Fitting a helical minibinder to YoeB

A surface that mixes charged and nonpolar groups poses a particular chemical problem: a partner must cover the hydrocarbon without stripping water from charges it cannot compensate. The bacterial putative mRNA interferase YoeB presents such a surface, with lysines and glutamates lying among aliphatic and aromatic side chains, beside a strand whose backbone can form hydrogen bonds. Variants of an 86-residue minibinder were compared at this site. All structures and binding effects described here were computed, and none was measured.

Target sequence: MRVYTINFHSQALEDIKKLKKSDKNSFKKLEKLLEELQAHPYSGTGKPEQLKYENKGEWSRRISQKHRLIYTVNDQEISVWVLAAQGHYGDK

Starting binder: SEEKERKAKRILENFKRQAQKLGPELGNFLTKQGDILYEMKLQGKTHEELDKKLDEVAEEAEKITGDPDLAFALAMQAFIRSLVNQ

Predicted structure:
């Protein structure tokens, strides 16, 4: 069983700090999503879906009606890169 | 339940291995904080209590690293791995 390392892009860290300050329920959901990404990055809550076109290879999970978690998965390195955690990633 | 516990233990142990790669000061600090957060979870601490502990870990990590973004990232990694399956 694989355990993925979670890495954070600088934009994601800014987004997460904002959520932590402003929206406790979204932050709780984010925690759940990050827990899931460590064990199963392609499945779980938040309606995991792969983005298209310029964002091909990026994945999205719903944090709330207004926010999405955007990430990539590298199966060779067994790692997840969290790219953003804010309003829709060009698709909302 | 036993499967969830095995997953949580594996995730925590993987975190500790990664933390040791950061050198003795930062690695030992983060390993200790991961154990504390996990124990707080087992004791039934509230989400607010665990969230406050996350802030404390980030503050201390910043004193060690001199880098507030790196410190927050490391605190988040310790936090999510210690709270698996909440």
């Amino acid at each position: 069983m694989r355990v993925y390392t979670i890495n954070f892009h600088s934009q994601a860290l800014e987004d997460i700090k904002k959520l932590k300050k402003s929206d406790k329920n979204s932050f709780k959901k984010l925690e759940k999503l990050l827990e899931e990404l460590q064990a199963h990055p392609y499945s779980g809550t938040g309606k995991p879906e792969q983005l298209k076109y310029e964002n091909k290879g990026e994945w999205s999970r719903r944090i709330s009606q207004k926010h999405r978690l955007i990430y990539t998965v590298n199966d060779q390195e067994i790692s997840v890169w969290v790219l953003a955690a804010q309003g829709h990633y060009g698709d909302k | 339940s036993e499967e969830k516990e095995r997953k949580a233990k594996r995730i925590l142990e993987n975190f500790k291995r990664q933390a040791q790669k950061l050198g003795p000061e930062l690695g030992n600090f983060l390993t200790k904080q991961g154990d504390i957060l996990y124990e707080m979870k087992l004791q039934g601490k509230t989400h607010e209590e665990l969230d406050k502990k996350l802030d404390e870990v980030a503050e201390e990590a910043e004193k060690i690293t001199g880098d507030p973004d790196l410190a927050f990232a490391l605190a988040m990694q310790a936090f999510i791995r210690s709270l698996v399956n909440q």

In the starting model, the binder's first helix lay against the target's N-terminal residues, its third met target K20 and K28, and its fourth crossed target I6, F8, L13, I16, F27 and L34. Each trial mutated the baseline, meaning the best binder so far, and only mutations that improved on it were carried forward.

Trial 1 combined R10W and D51Y. In the binder's first helix, R10 lay against target M1 and hydrogen-bonded to its backbone; in the third, D51 touched target K20, near the like charge of E31. Predicted binding was about the same, and the baseline stood. The tryptophan found no lasting partner, while the tyrosine met target K20 and F27 and hydrogen-bonded to E31. A gain at one site may have offset a loss at the other.

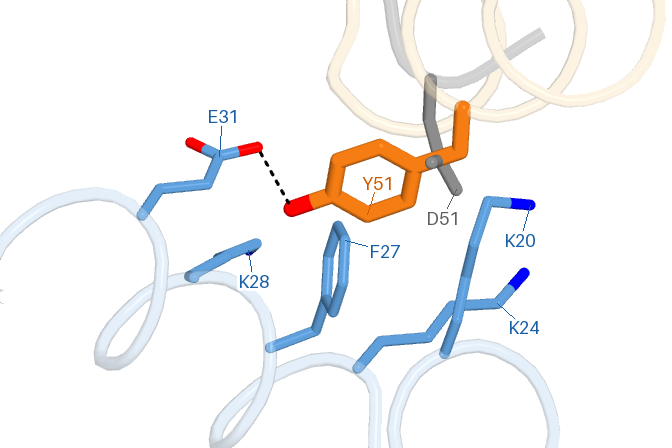
D51Y, with the old side chain in gray, the new one in orange, and target K20, K24, F27, K28 and E31 in blue. Here and below, any dashes link polar atoms that lie close in one sampled model; the text follows the consensus of the predictions, so the two can differ.

Trial 2 paired H47Q with Q77S. Binder H47, in the third helix, rested on target K28, and binder Q77, in the fourth, hydrogen-bonded to the backbone of target I6. The variant was predicted to bind far worse. It could not be placed reliably on the target, so its contacts were unknown. Serine may be too short to reach the strand, although the histidine's replacement could also have mattered.

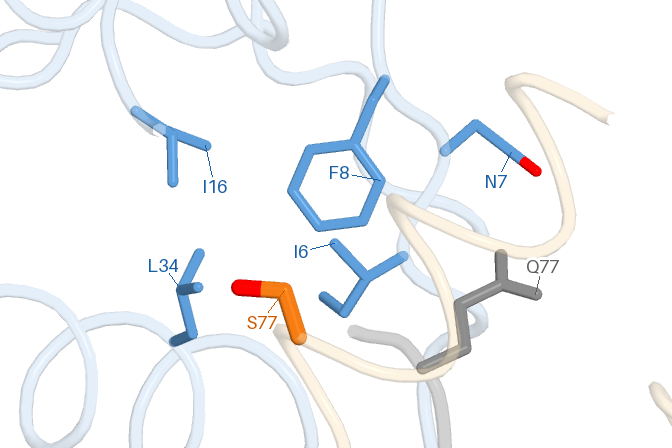
Q77S, overlaid on the earlier design's pose, with target I6, N7, F8, I16 and L34.

Trial 3 made D51L alone, replacing the aspartate that sat by target K20 and E31. The result was a predicted gain, and this variant became the baseline. Leucine lay against target K20 and F27, and binder H47 now reached target E31. An aromatic ring and the hydrocarbon stem of a lysine probably made better neighbors for leucine than for a short, strongly hydrated side chain.

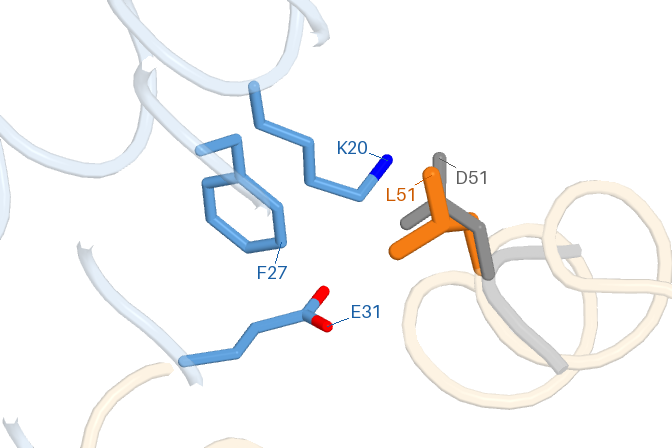
D51L beside target K20, F27 and E31.

Trial 4 introduced N14D in the first helix, where asparagine touched target V3, and L54F in the third, where leucine touched target K20. By the model, this variant was less likely to bind. Both new residues kept those partners, but binder L51 lost target K20 and binder M76 lost target I16. The bulkier ring may have shifted nearby packing, though its effect could not be separated from that of the added charge.

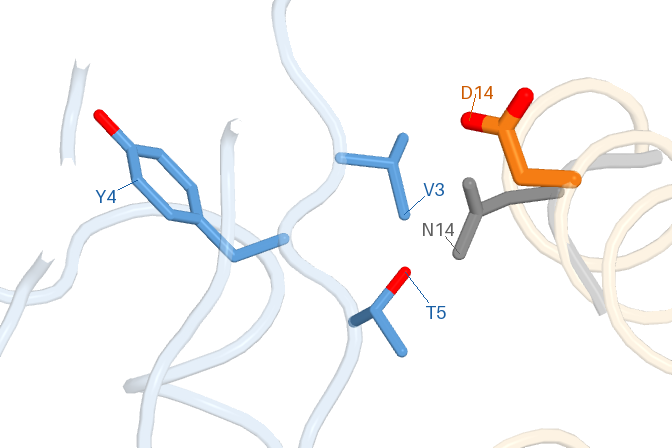
N14D beside target V3, Y4 and T5.

In trial 5, L83M and N85M altered the binder's C-terminal tail, where the leucine contacted target E31 and the asparagine grazed target E35. The prediction hardly moved. Binder M83 still met target E31, while M85 had no steady partner, so the interface was much as before.

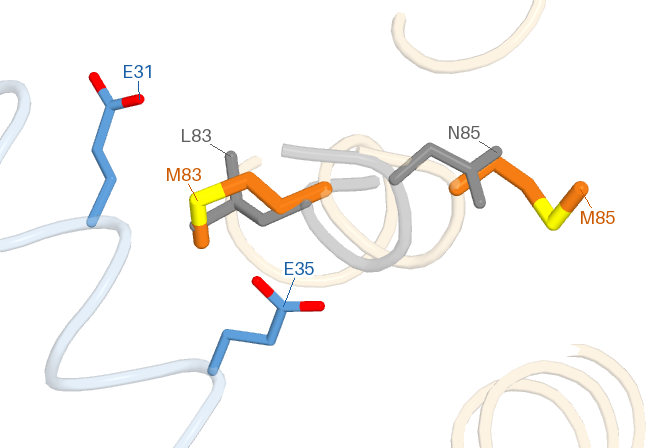
L83M and N85M with target E31 and E35.

Trial 6 joined L51D to Q77K, changing the leucine on target K20 and F27 and the glutamine bonded to the target I6 backbone. A predicted loss followed. The lysine kept that bond and added one to target N7, and the aspartate still touched both of the leucine's partners, but binder M76 lost target F27. Undoing the favorable mutation of trial 3 was a plausible cause, leaving the lysine's own effect uncertain.

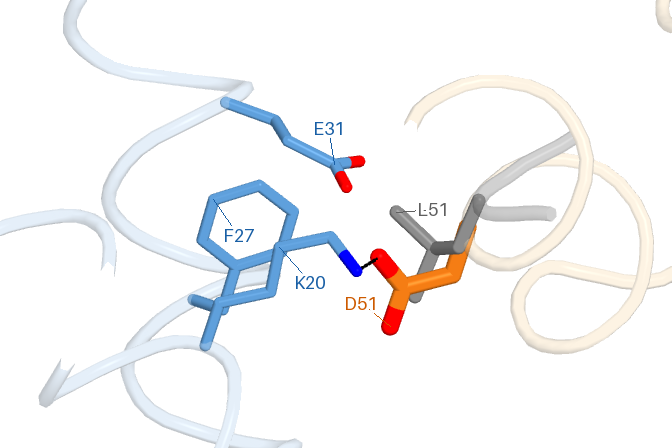
L51D beside target K20, F27 and E31.

Trial 7 tested Q86N, shortening the binder's terminal residue, which hydrogen-bonded to target E31 in the baseline. Predicted binding was essentially unchanged. The asparagine gave up that bond and only brushed target E35. A hydrogen bond from a mobile chain end was probably worth little, since water can readily replace it.

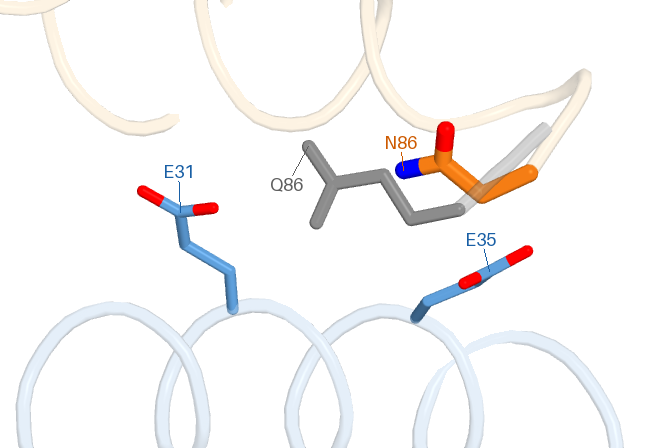
Q86N near target E31 and E35.

Trial 8 placed N14F and Q18L in the first helix, where the original amides touched target V3 and T5, respectively. The predicted loss was large. Phenylalanine stayed on target V3, but leucine made no persistent contact. This stretch of the target may suit smaller or more polar neighbors, although the contacts alone did not explain the size of the loss.

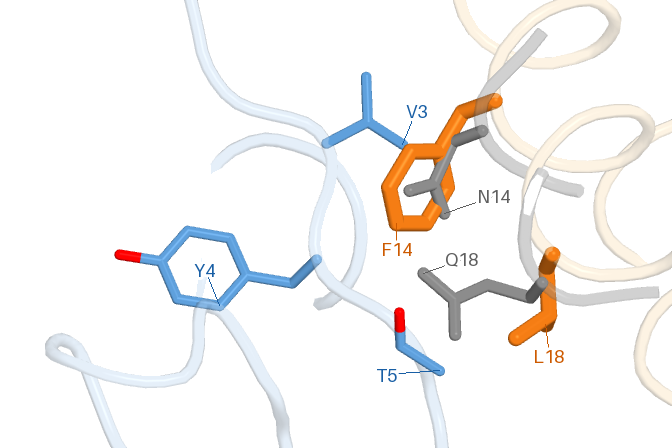
N14F and Q18L alongside target V3, Y4 and T5.

Trial 9 combined K7E with L54D. Binder K7, in the first helix, skimmed target E35 and A39, and binder L54 lay on target K20. The pair was predicted to bind worse. The glutamate only grazed target M1 and A39, the aspartate held no contact, and binder L51 lost both target K20 and F27. Removing hydrocarbon at position 54 may have loosened the packing around it.

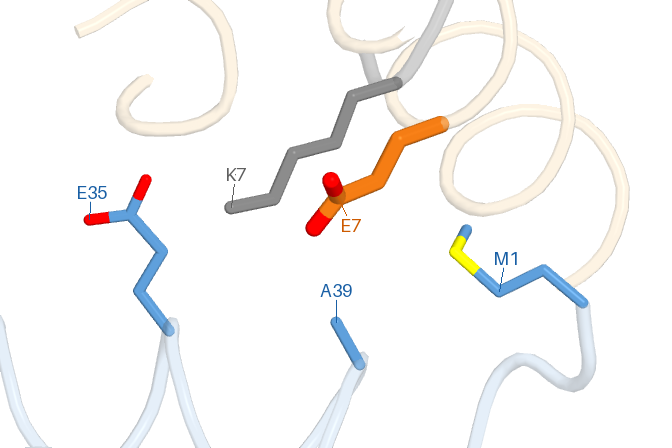
K7E near target M1, E35 and A39.

Trial 10 changed the same lightly engaged lysine by K7G and, by F79R, the fourth-helix phenylalanine that rested on target E31. The model made this variant far less likely to bind and gave no trustworthy arrangement of the complex. Arginine might have been expected to pair with the glutamate, but it would also bring charge close to target F27, and glycine can destabilize a helix. Either could have contributed.

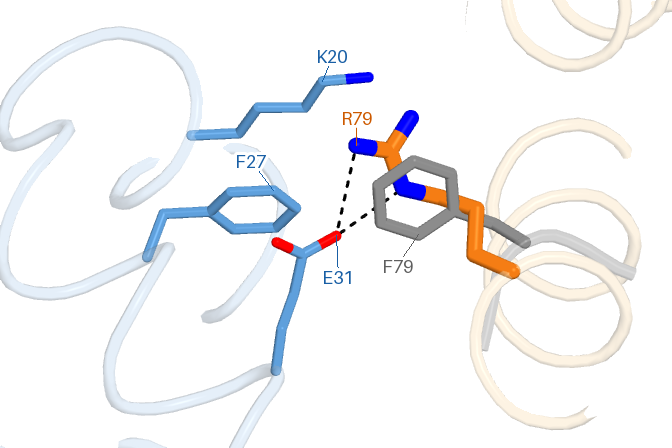
F79R with target K20, F27 and E31.

Trial 11 brought together K7I and L51E, replacing the lysine near target E35 and A39 and the leucine on target K20 and F27. There was no clear predicted gain or loss. Isoleucine settled on target M1, and glutamate kept contact with target F27 despite approaching the like charge of E31. The new M1 contact may have compensated, or glutamate's extra methylene may have served better than aspartate's shorter chain. Negative charge at position 51 was evidently not prohibitive.

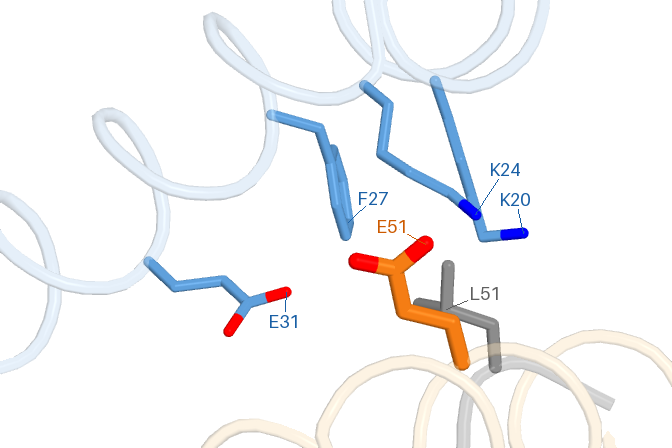
L51E among target K20, K24, F27 and E31.

Trial 12 made R10A and Q86Y, where the arginine had touched target M1 and the glutamine had hydrogen-bonded to target E31. This variant was predicted to bind better and became the baseline. Alanine barely reached target M1 and V3, tyrosine had no stable partner, and binder L51 gained target K24. These contacts offered little explanation, though alanine's preference for helices may have helped.

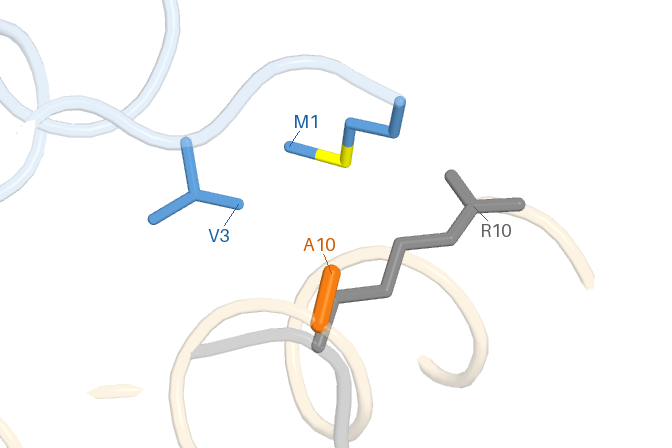
R10A near target M1 and V3.

Trial 13 paired K7D with D55P. Binder K7 now lay on target M1, while D55, in the binder's third helix, formed a salt bridge with target K20. The outcome was a large predicted loss. The new aspartate still touched target M1, but the salt bridge vanished, as did the contacts of binder H47 with target K28 and binder L51 with target K24. Proline lacks a backbone amide hydrogen and may have distorted the helix, although it was not tested alone.

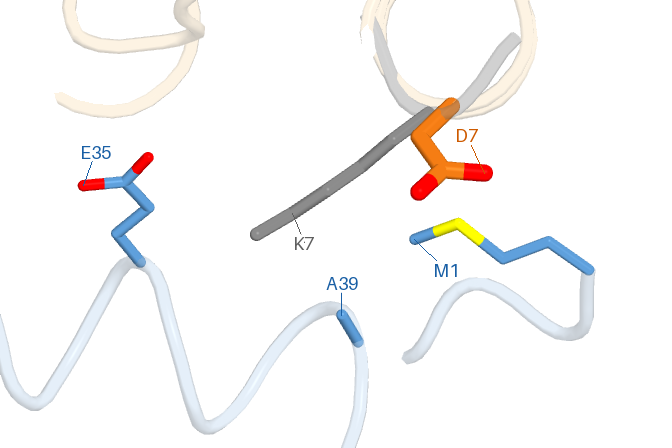
K7D near target M1, E35 and A39.

Trial 14 made the single mutation I80S in the fourth helix, where isoleucine nestled among target I6, F8, L34 and Q38. Binding became less likely, by the model. Serine retained only glancing contact with target L34 and Q38. A small hydroxyl-bearing side chain presumably left this largely nonpolar hollow unfilled.

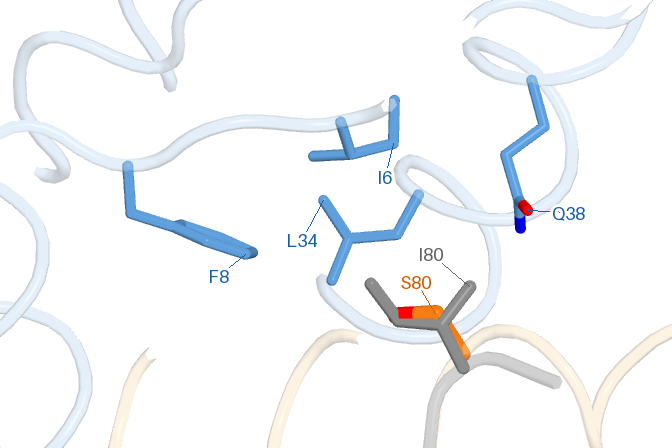
I80S among target I6, F8, L34 and Q38.

In trial 15, N14S replaced an asparagine that touched target V3 and hydrogen-bonded to T5, and L54V replaced the leucine on target K20. The variant was predicted to bind about as well as the baseline, which was retained. Serine still met target V3 and valine still met target K20, although binder D69 lost its salt bridge to target K17. Both positions appeared to tolerate a smaller residue of similar character.

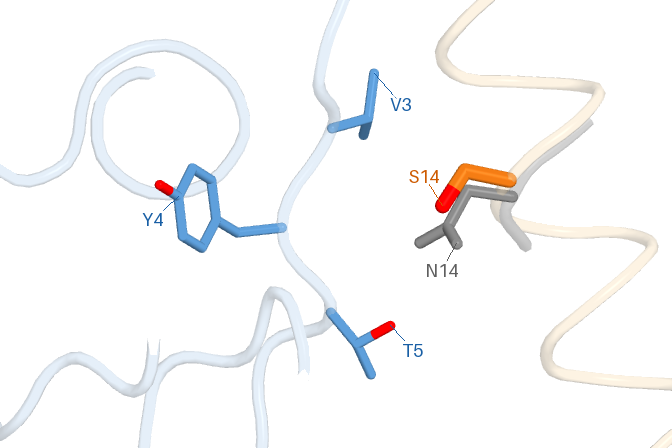
N14S beside target V3, Y4 and T5.

Trial 16 combined L83A and Y86Q in the tail, where the leucine contacted target E31 and the tyrosine had no regular partner. The model judged the variant more likely to bind, and it became the baseline. Alanine lay against target E35, the restored glutamine made no steady contact, and binder I80 gained a backbone hydrogen bond to target Q38. Less bulk in the tail may have let the end of the fourth helix sit closer.

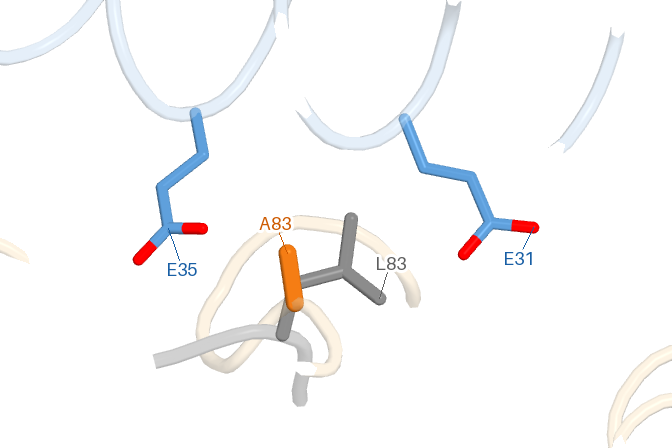
L83A beside target E31 and E35.

Trial 17 introduced F79L and R81G in the fourth helix. The phenylalanine rested on target E31, whereas the arginine had no sustained contact. The pair gave a predicted gain and was kept. Leucine still met target E31, glycine lightly touched target Q38, and binder D69 lost contact with target L13. Smaller residues may have eased the fit, but the contacts did not show why, or which mutation was responsible.

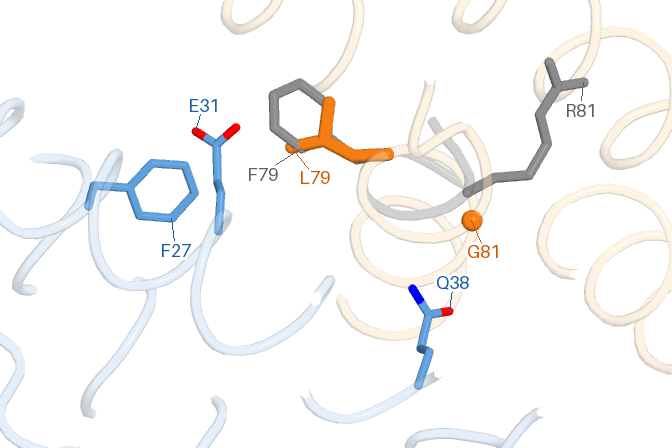
F79L and R81G with target F27, E31 and Q38.

The best design was the product of trial 17. It differed from the start by R10A, D51L, F79L, R81G and L83A, was predicted to bind far better, and had a confidently modelled interface.

Final binder: SEEKERKAKAILENFKRQAQKLGPELGNFLTKQGDILYEMKLQGKTHEELLKKLDEVAEEAEKITGDPDLAFALAMQALIGSAVNQ

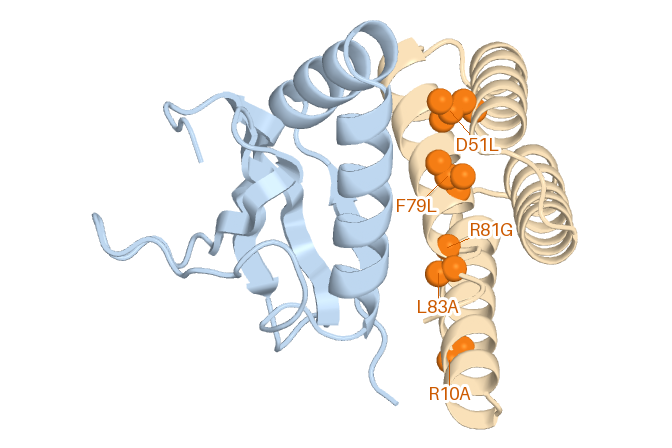
The final complex, with the target in pale blue, the binder in pale orange, and side chains that differ from the start as orange spheres.

Taken together, the predictions favored a nonpolar center carried by the binder's third and fourth helices. Single mutations supported leucine over aspartate at position 51, beside target F27, and isoleucine over serine at 80, against target I6 and L34. Binder F72, A73 and M76 between them covered target F8, L13, I16 and F27, but were never varied. Paired mutations suggested medium-sized aliphatic residues at binder positions 54 and 79.

Around that center, the favored design kept complementary polar groups. Binder D55, D69 and K41 formed salt bridges with target K20, K17 and E35, respectively; binder H47 hydrogen-bonded to target E31; and binder Q77 reached the backbone of target I6. A small polar residue suited binder position 14, and small residues at 10, 81 and 83 accompanied predicted gains, while a hydrogen bond from the chain end seemed dispensable. With the caution that these changes came in pairs, the predictions argued against proline in the third helix, aspartate or an aromatic ring at 54, serine at 77, arginine at 79, and large nonpolar residues at 14 and 18.